Q: One asparagine on a helix of this target, a response regulator receiver protein from Alphaproteobacteria, is ringed by hydrogen bonds from a nanobody. How does the rest of the interface fit around it?

The target: MSSDAPDRILIVEDEDNIALALSHVLKREGMEVSRATDGEAGLKAIRDTRPDLVLLDVMLPTMSGYEVCQAVRADRELAGIKILIMTARGNAMEQRKGLALGADGFIAKPFDLSKLLERTRALLAGEAESSNA

The starting nanobody: QVQLVESGGGLVQAGGSLRLSCAASGITSIVPIMAWYRQDPGKQRALVARILDDGGAEYDDSVKGRFTISRDNAKNTVHLQMNSLKPEDTAVYYCNAIAYSSVRQYWGQGTQVTVSS

Predicted structure:
């Protein structure tokens, strides 16, 4: 694990324009970004590439983001991967569900890109802290 | 409040040209994507072209080489230069933007383009 390598972000989002916007701004911040368009493809990409952080939409074809999160946390080799859930329903019930399934964070749509970037960096920085080493 | 206002549509003969313009107001931040979509009667809106704030552009295959998308970031304005127009280009064209502040899509009211044979 090299501190010189860019952080690797996987976006799991089925709407092309949203995924393009997220990818564009994350790449501008120096991150390495890839995308999956549905839950099953997302889970396969997580297993195959082991990203540092997953931006995970809830409403996805094939598998929901909650099912993806659950599968990742159930696999001991993947359980440390950071997951930020993106959801259209930002109420307390949705947050409790995401946290219960093991997500590291939650952001309600609509969100601005500056808040997304702040949240993303905070989750990634938590892995760099001495308590995580 | 975000508003997208299109202009430049109209009636033109086949082989002619039109330039569509769209001005976005109420946006105080980066607009990472601006785009043009078309809607044919009874069909869903389809992407025609989109452009990133760094100038990277993508086109539907049916318009490559004939249409050029461009933007003015200082004015939050996007344009579609439509050359060598064909009757099948007839549609309502909608301006689309993703605002930095909400990561959601905004749409104009549409402008009619009609290409007579």
């Amino acid at each position: 694990m090299s501190s010189d390598a860019p952080d690797r972000i996987l976006i799991v989002e089925d709407e092309d324009n949203i995924a393009l916007a997220l990818s564009h701004v994350l790449k501008r911040e120096g991150m390495e970004v890839s995308r999956a368009t549905d839950g099953e493809a997302g889970l396969k990409a997580i297993r195959d590439t082991r990203p540092d952080l997953v931006l995970l939409d809830v409403m996805l074809p094939t598998m929901s983001g909650y099912e993806v999160c659950q599968a990742v946390r159930a696999d001991r080799e993947l359980a440390g991967i950071k997951i930020l859930i993106m959801t259209a329903r930002g109420n307390a019930m949705e947050q409790r569900k995401g946290l219960a399934l093991g997500a590291d964070g939650f952001i309600a749509k609509p969100f601005d890109l500056s808040k997304l970037l702040e949240r993303t960096r905070a989750l990634l920085a938590g892995e760099a802290e001495s308590s995580n080493a | 409040q975000v508003q997208l206002v299109e202009s430049g549509g109209g009636l033109v003969q086949a082989g002619g040209s039109l330039r569509l313009s769209c001005a976005a107001s109420g946006i105080t931040s980066i607009v990472p994507i601006m785009a043009w979509y078309r809607q044919d009667p009874g069909k869903q809106r389809a992407l025609v072209a989109r452009i990133l704030d760094d100038g990277g552009a993508e086109y539907d295959d049916s318009v490559k080489g004939r249409f050029t998308i461009s933007r003015d970031n200082a004015k939050n304005t996007v344009h579609l230069q439509m050359n060598s127009l064909k009757p099948e280009d007839t549609a309502v064209y909608y301006c689309n933007a993703i605002a930095y502040s909400s990561v959601r899509q905004y749409w104009g009211q549409g402008t009619q383009v009609t290409v007579s044979s």

A: That is target Asn17, held by binder Tyr37, Arg50, Asn96 and Gln105, numbered sequentially along each chain. CDR1 and CDR2 lie along the same helix, while CDR3 also reaches target Phe111 to Leu113. Structures and binding outcomes here are all computed predictions, not measurements. Each design edits the best so far, the incumbent.

Q: Would the nanobody bind better or worse after Val103Thr?

A: Worse, by prediction. This CDR3 valine nestles against target Ile18, Phe111 and Leu113, and the variant cannot be placed reliably. Threonine has a similar shape, but its hydroxyl probably suits that greasy patch poorly.

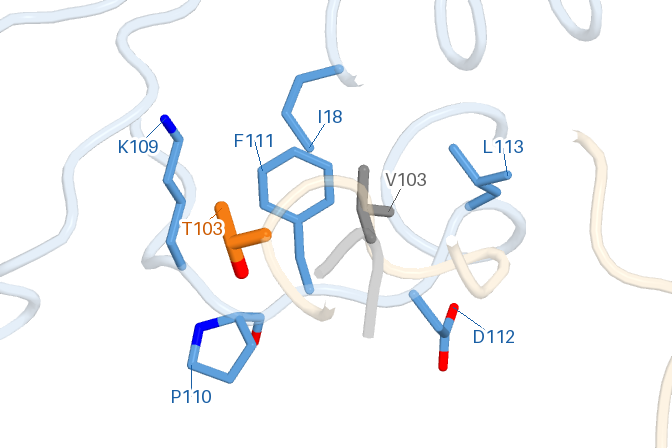
Val103Thr, overlaid on the earlier pose near target Ile18, Phe111 and Leu113, with the old side chain gray, the new orange and target residues blue. Throughout, dashed lines are the polar contacts of just the one model drawn; the text follows the consensus of the predictions, so the two can differ.

Q: Any binding benefit from Asp53Glu with Gln105Pro?

A: None, it's a predicted liability. In CDR2, Asp53 hydrogen-bonds to target His24 and forms a salt bridge with Arg28; in CDR3, Gln105 bonds to target Glu15 and Asn17. The new contacts are uncertain. Glutamate may overreach, and proline cannot make glutamine's bonds, so either could be responsible.

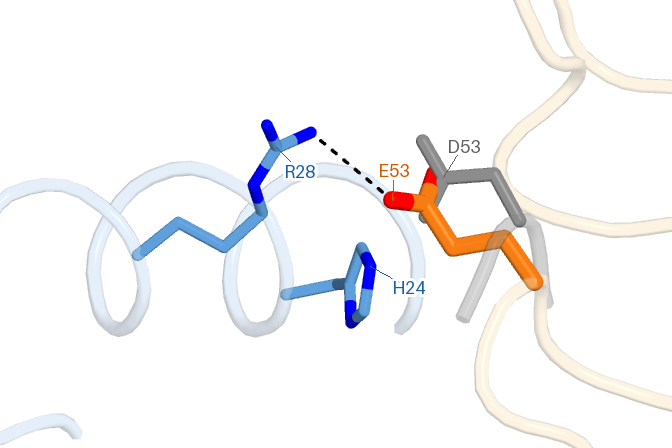
Asp53Glu beside target His24 and Arg28.

Q: Are Leu52Glu, Asp53Ser and Tyr100Asn together bad news for binding?

A: Yes, very bad news in the prediction, which finds no dependable arrangement. The edits put charge where Leu52 meets target Leu20 and His24, remove target Arg28's salt-bridge partner, and take a ring away from target Leu113. Their effects cannot be separated.

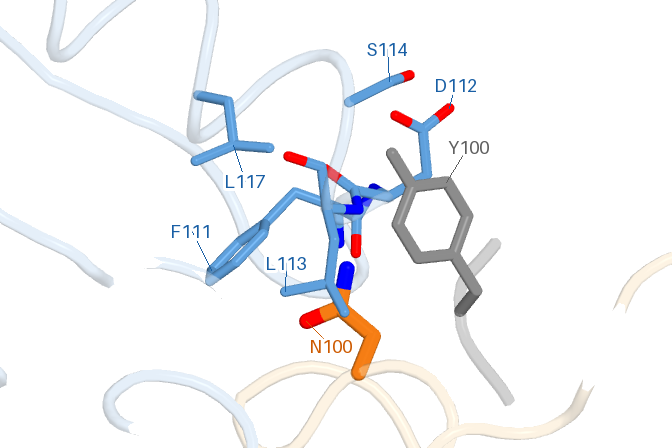
Tyr100Asn, overlaid on the earlier pose near target Asp112 and Leu113.

Q: Better or worse after Tyr100Ala with Gln105His?

A: Better, as modelled, and this becomes the incumbent. Ala100 keeps both the backbone hydrogen bond and the packing with target Leu113, so neither needs the ring. His105 retains the bond to target Glu15 and rests against Glu15 and Ile18. Binder Pro32 gains contact with target Val25, while positions 96 and 105 lose their bonds to target Asn17. Neither edit can take sole credit.

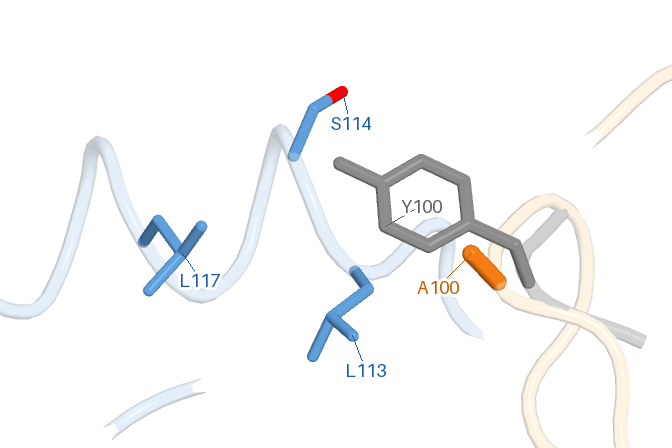
Tyr100Ala beside target Leu113, Ser114 and Leu117.

Q: Any benefit from Ala100Phe with His105Val?

A: None, a large loss is predicted, with no clear binding geometry. Valine cannot reproduce histidine's hydrogen bond to target Glu15. Phenylalanine might crowd target Leu113, though the similar tyrosine fits in the starting design, so bulk alone is a weak explanation.

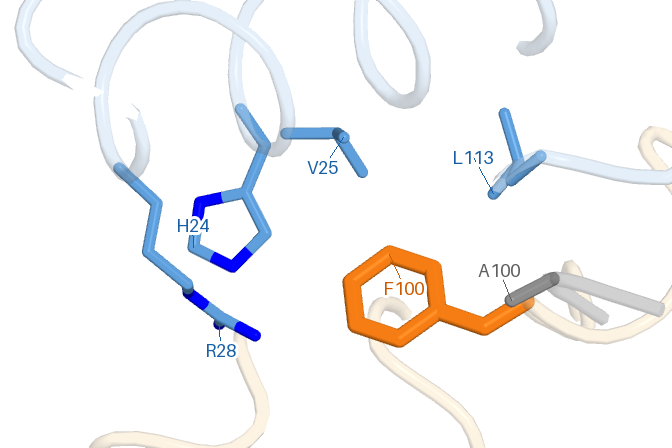
Ala100Phe among target His24, Val25, Arg28 and Leu113.

Q: Is Ile33Thr bad news?

A: Yes, binding is expected to be far worse. This CDR1 isoleucine lies against target Asn17, Leu20 and Ala21. Threonine's placement is unresolved, but a hydroxyl is plausibly costly to bury on this largely nonpolar face.

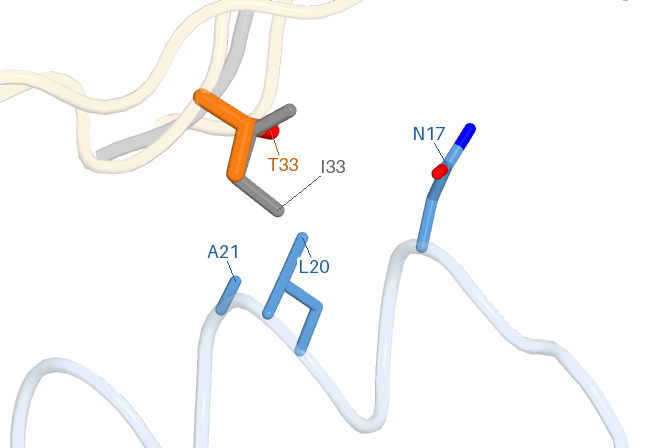
Ile33Thr beside target Asn17, Leu20 and Ala21.

Q: Would binding be better or worse after Val31Ile?

A: Better, the prediction says, and Ile31 joins the incumbent. Neither side chain at this CDR1 position touches the target consistently, so the contacts don't explain the gain.

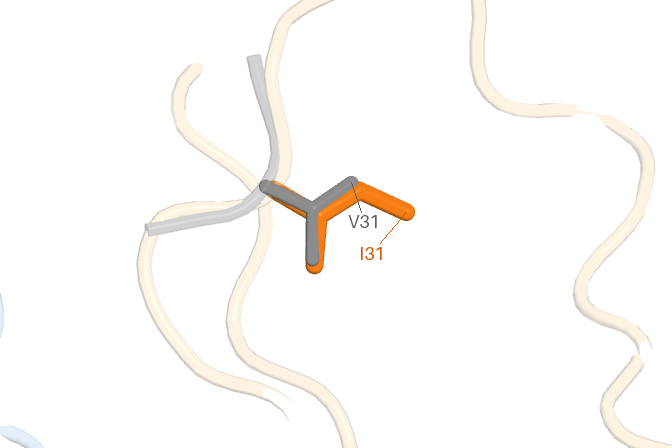
Val31Ile, with no target residue near enough to draw.

Q: Any benefit from Ile98Val?

A: None, it's a large predicted liability. In CDR3, Ile98 presses against target Asn17 and Ile18, whereas the shorter valine only grazes Asn17 and Ala21. Binder His105 gains contact with target Asn17, but binder Arg104 leaves target Pro110. Packing seems to loosen in this setting.

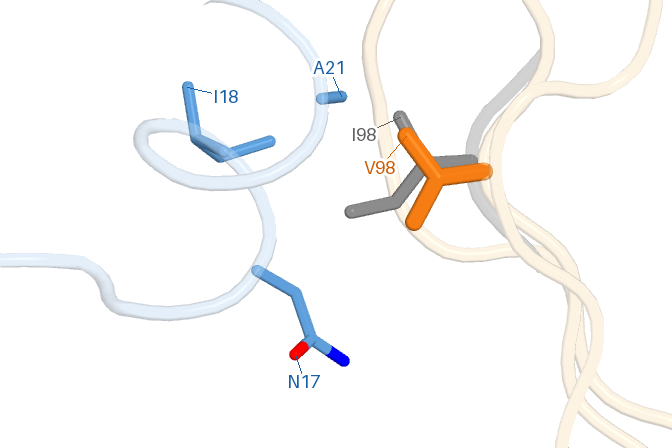
Ile98Val beside target Asn17, Ile18 and Ala21.

Q: Is Ile98Val bad news when paired with His105Asn?

A: Neither good nor bad: predicted binding is about the same, and the incumbent stays. Val98 now sits against target Asn17 and Ala21. Asn105 bonds to target Asn17 in place of Glu15, and binder Asn96 regains its Asn17 bond, while binder Pro32 loses target Ala21. Asparagine apparently offsets valine's cost.

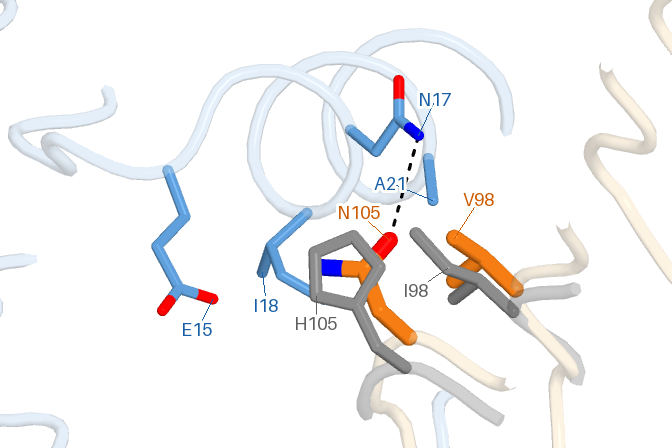
Ile98Val and His105Asn with target Glu15, Asn17, Ile18 and Ala21.

Q: Better or worse after Ala100Leu?

A: Far worse, as computed, and the variant has no trustworthy placement. Alanine sits close enough to target Leu113 for their backbones to hydrogen-bond, and a branched leucine may disturb that approach.

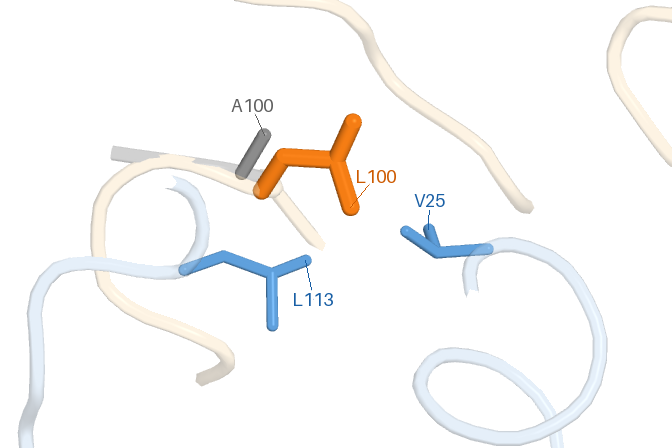
Ala100Leu near target Val25 and Leu113.

Q: Does Ile98Leu bring any benefit?

A: None, predicted binding falls sharply. The new contacts are unclear. Leucine matches isoleucine's size and greasiness, which suggests that branching next to the backbone matters for the fit against target Asn17 and Ile18.

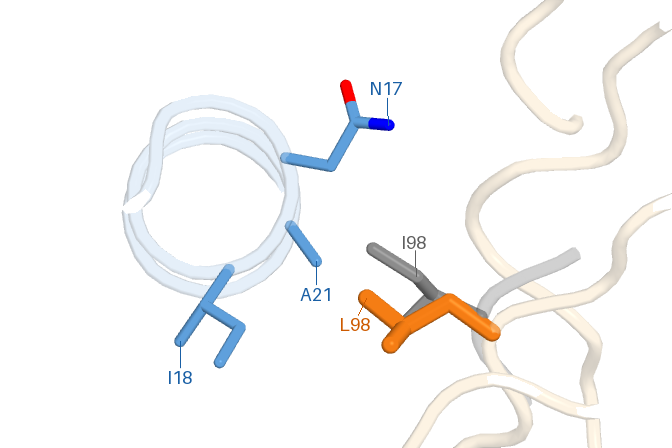
Ile98Leu beside target Asn17, Ile18 and Ala21.

Q: Is Ser102Val bad news?

A: Yes, the predicted loss is large. This CDR3 serine only brushes target Pro110 and Phe111, and the variant's position is uncertain, so contacts explain little. Valine might distort the loop.

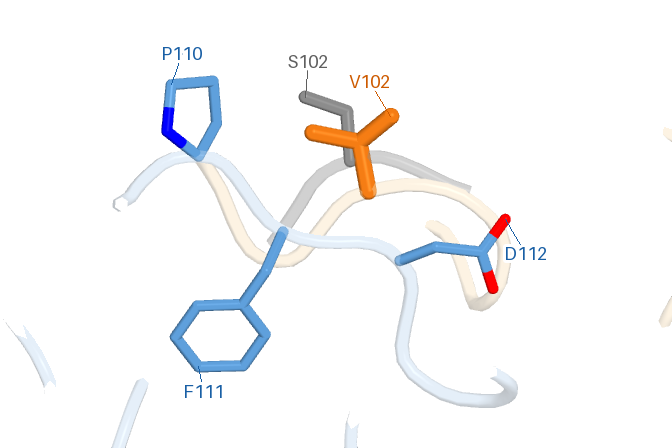
Ser102Val near target Pro110, Phe111 and Asp112.

Q: Better or worse after Leu52Asp with Arg104Ser?

A: Far worse, in a prediction that settles on no clear complex. Aspartate brings charge to where leucine covers target Leu20 and His24, and serine probably falls short of arginine's contact with target Pro110. Either could matter.

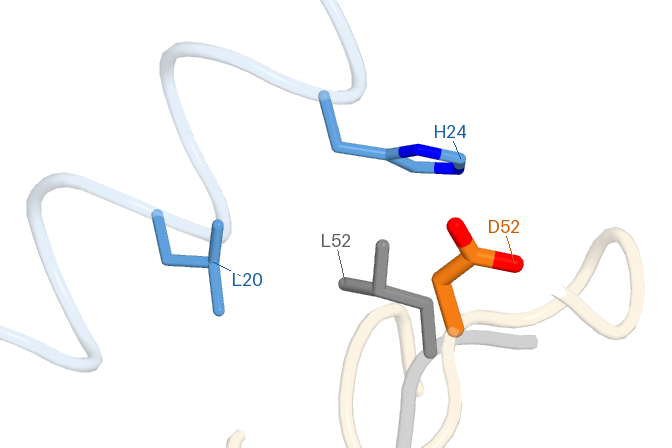
Leu52Asp beside target Leu20 and His24.

Q: Any benefit from Pro32Leu, Ala100Leu and His105Gln together?

A: None, modelled binding is worse. Leu32 trades target Ala21 for Val25 and Leu113. Leu100 still touches target Leu113 but loses the backbone bond, a possible cost. Gln105 bonds to target Asn17 instead of Glu15; binder Asn96 also bonds to Asn17, while binder Ile33 loses touch with it.

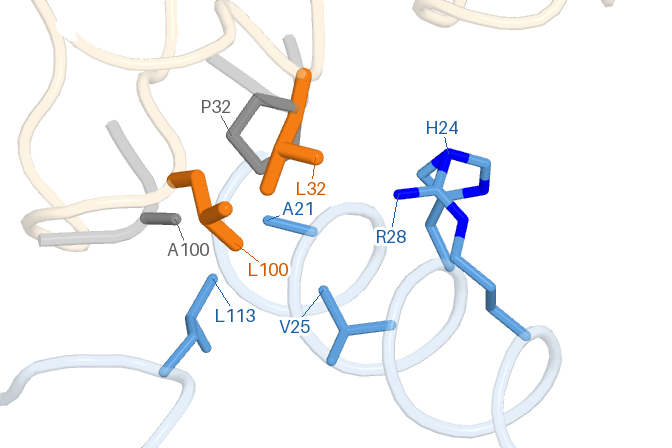
Pro32Leu and Ala100Leu near target Ala21, Val25 and Leu113.

Q: Is combining Ile33Val, Ile98Val and His105Asn bad news?

A: No, it's predicted good news, and all three enter the incumbent. Val33 keeps contact with target Asn17, Leu20 and Ala21, and Val98 meets target Asn17, Ile18 and Ala21. Asn105 bonds to target Glu15, and binder Asn96 recovers its bond to target Asn17. Since the other two edits are neutral as a pair, Ile33Val makes the difference here, perhaps by letting the helix sit closer.

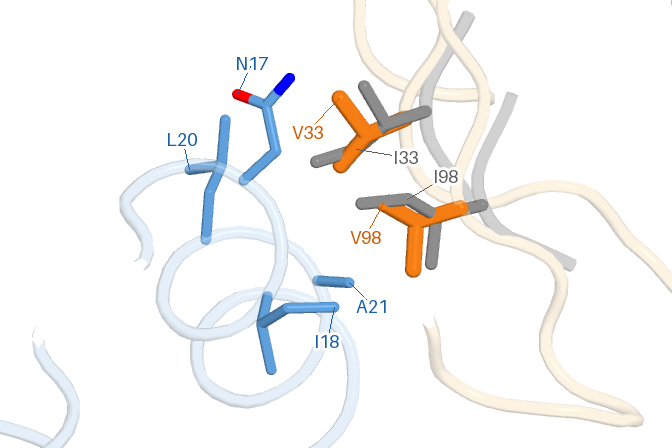
Ile33Val and Ile98Val with target Asn17, Ile18, Leu20 and Ala21.

Q: Better or worse after Val103Asn?

A: Worse, by prediction. Asparagine still touches target Phe111 and Leu113, but swaps Ile18 for Leu22 and loses the backbone bond to Phe111. Binder Arg104 also leaves target Pro110. As with threonine, a polar group seems ill suited here.

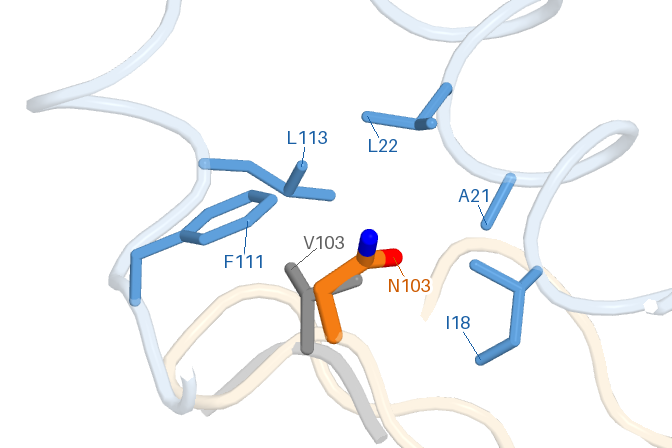
Val103Asn among target Ile18, Leu22, Phe111 and Leu113.

Q: Which design is best overall?

A: The one carrying Val31Ile, Ile33Val, Ile98Val, Tyr100Ala and Gln105Asn. It is predicted to bind far better than the start, with moderate confidence in its interface.

Its sequence: QVQLVESGGGLVQAGGSLRLSCAASGITSIIPVMAWYRQDPGKQRALVARILDDGGAEYDDSVKGRFTISRDNAKNTVHLQMNSLKPEDTAVYYCNAVAASSVRNYWGQGTQVTVSS

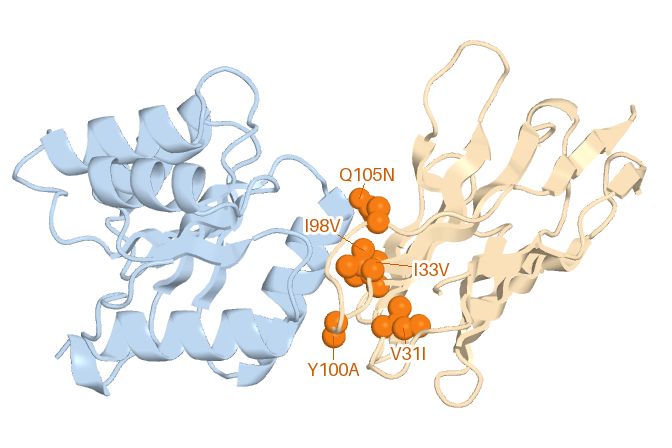
The whole final complex, target pale blue and binder pale orange, with side chains that differ from the start as orange spheres.

Q: What does this target want from a binder?

A: The predictions favor compact nonpolar side chains: binder Val33 and Val98 against the target helix, Val103 against target Ile18, Phe111 and Leu113, and Ala100 with its backbone bond to Leu113. Val98 is favored only in company with Asn105, and Ile31 helps for no visible reason.

They also favor polar partners around that core: binder Tyr37, Arg50 and Asn96 for target Asn17, and binder Asn105 for target Glu15. Binder Leu52 covers target Leu20, and binder Asp53 pairs with target His24 and Arg28, though these two are only edited in combinations. The edits to avoid, by prediction, are polar side chains at 33 or 103, leucine at 98 or 100, valine at 102 and probably acids at 52.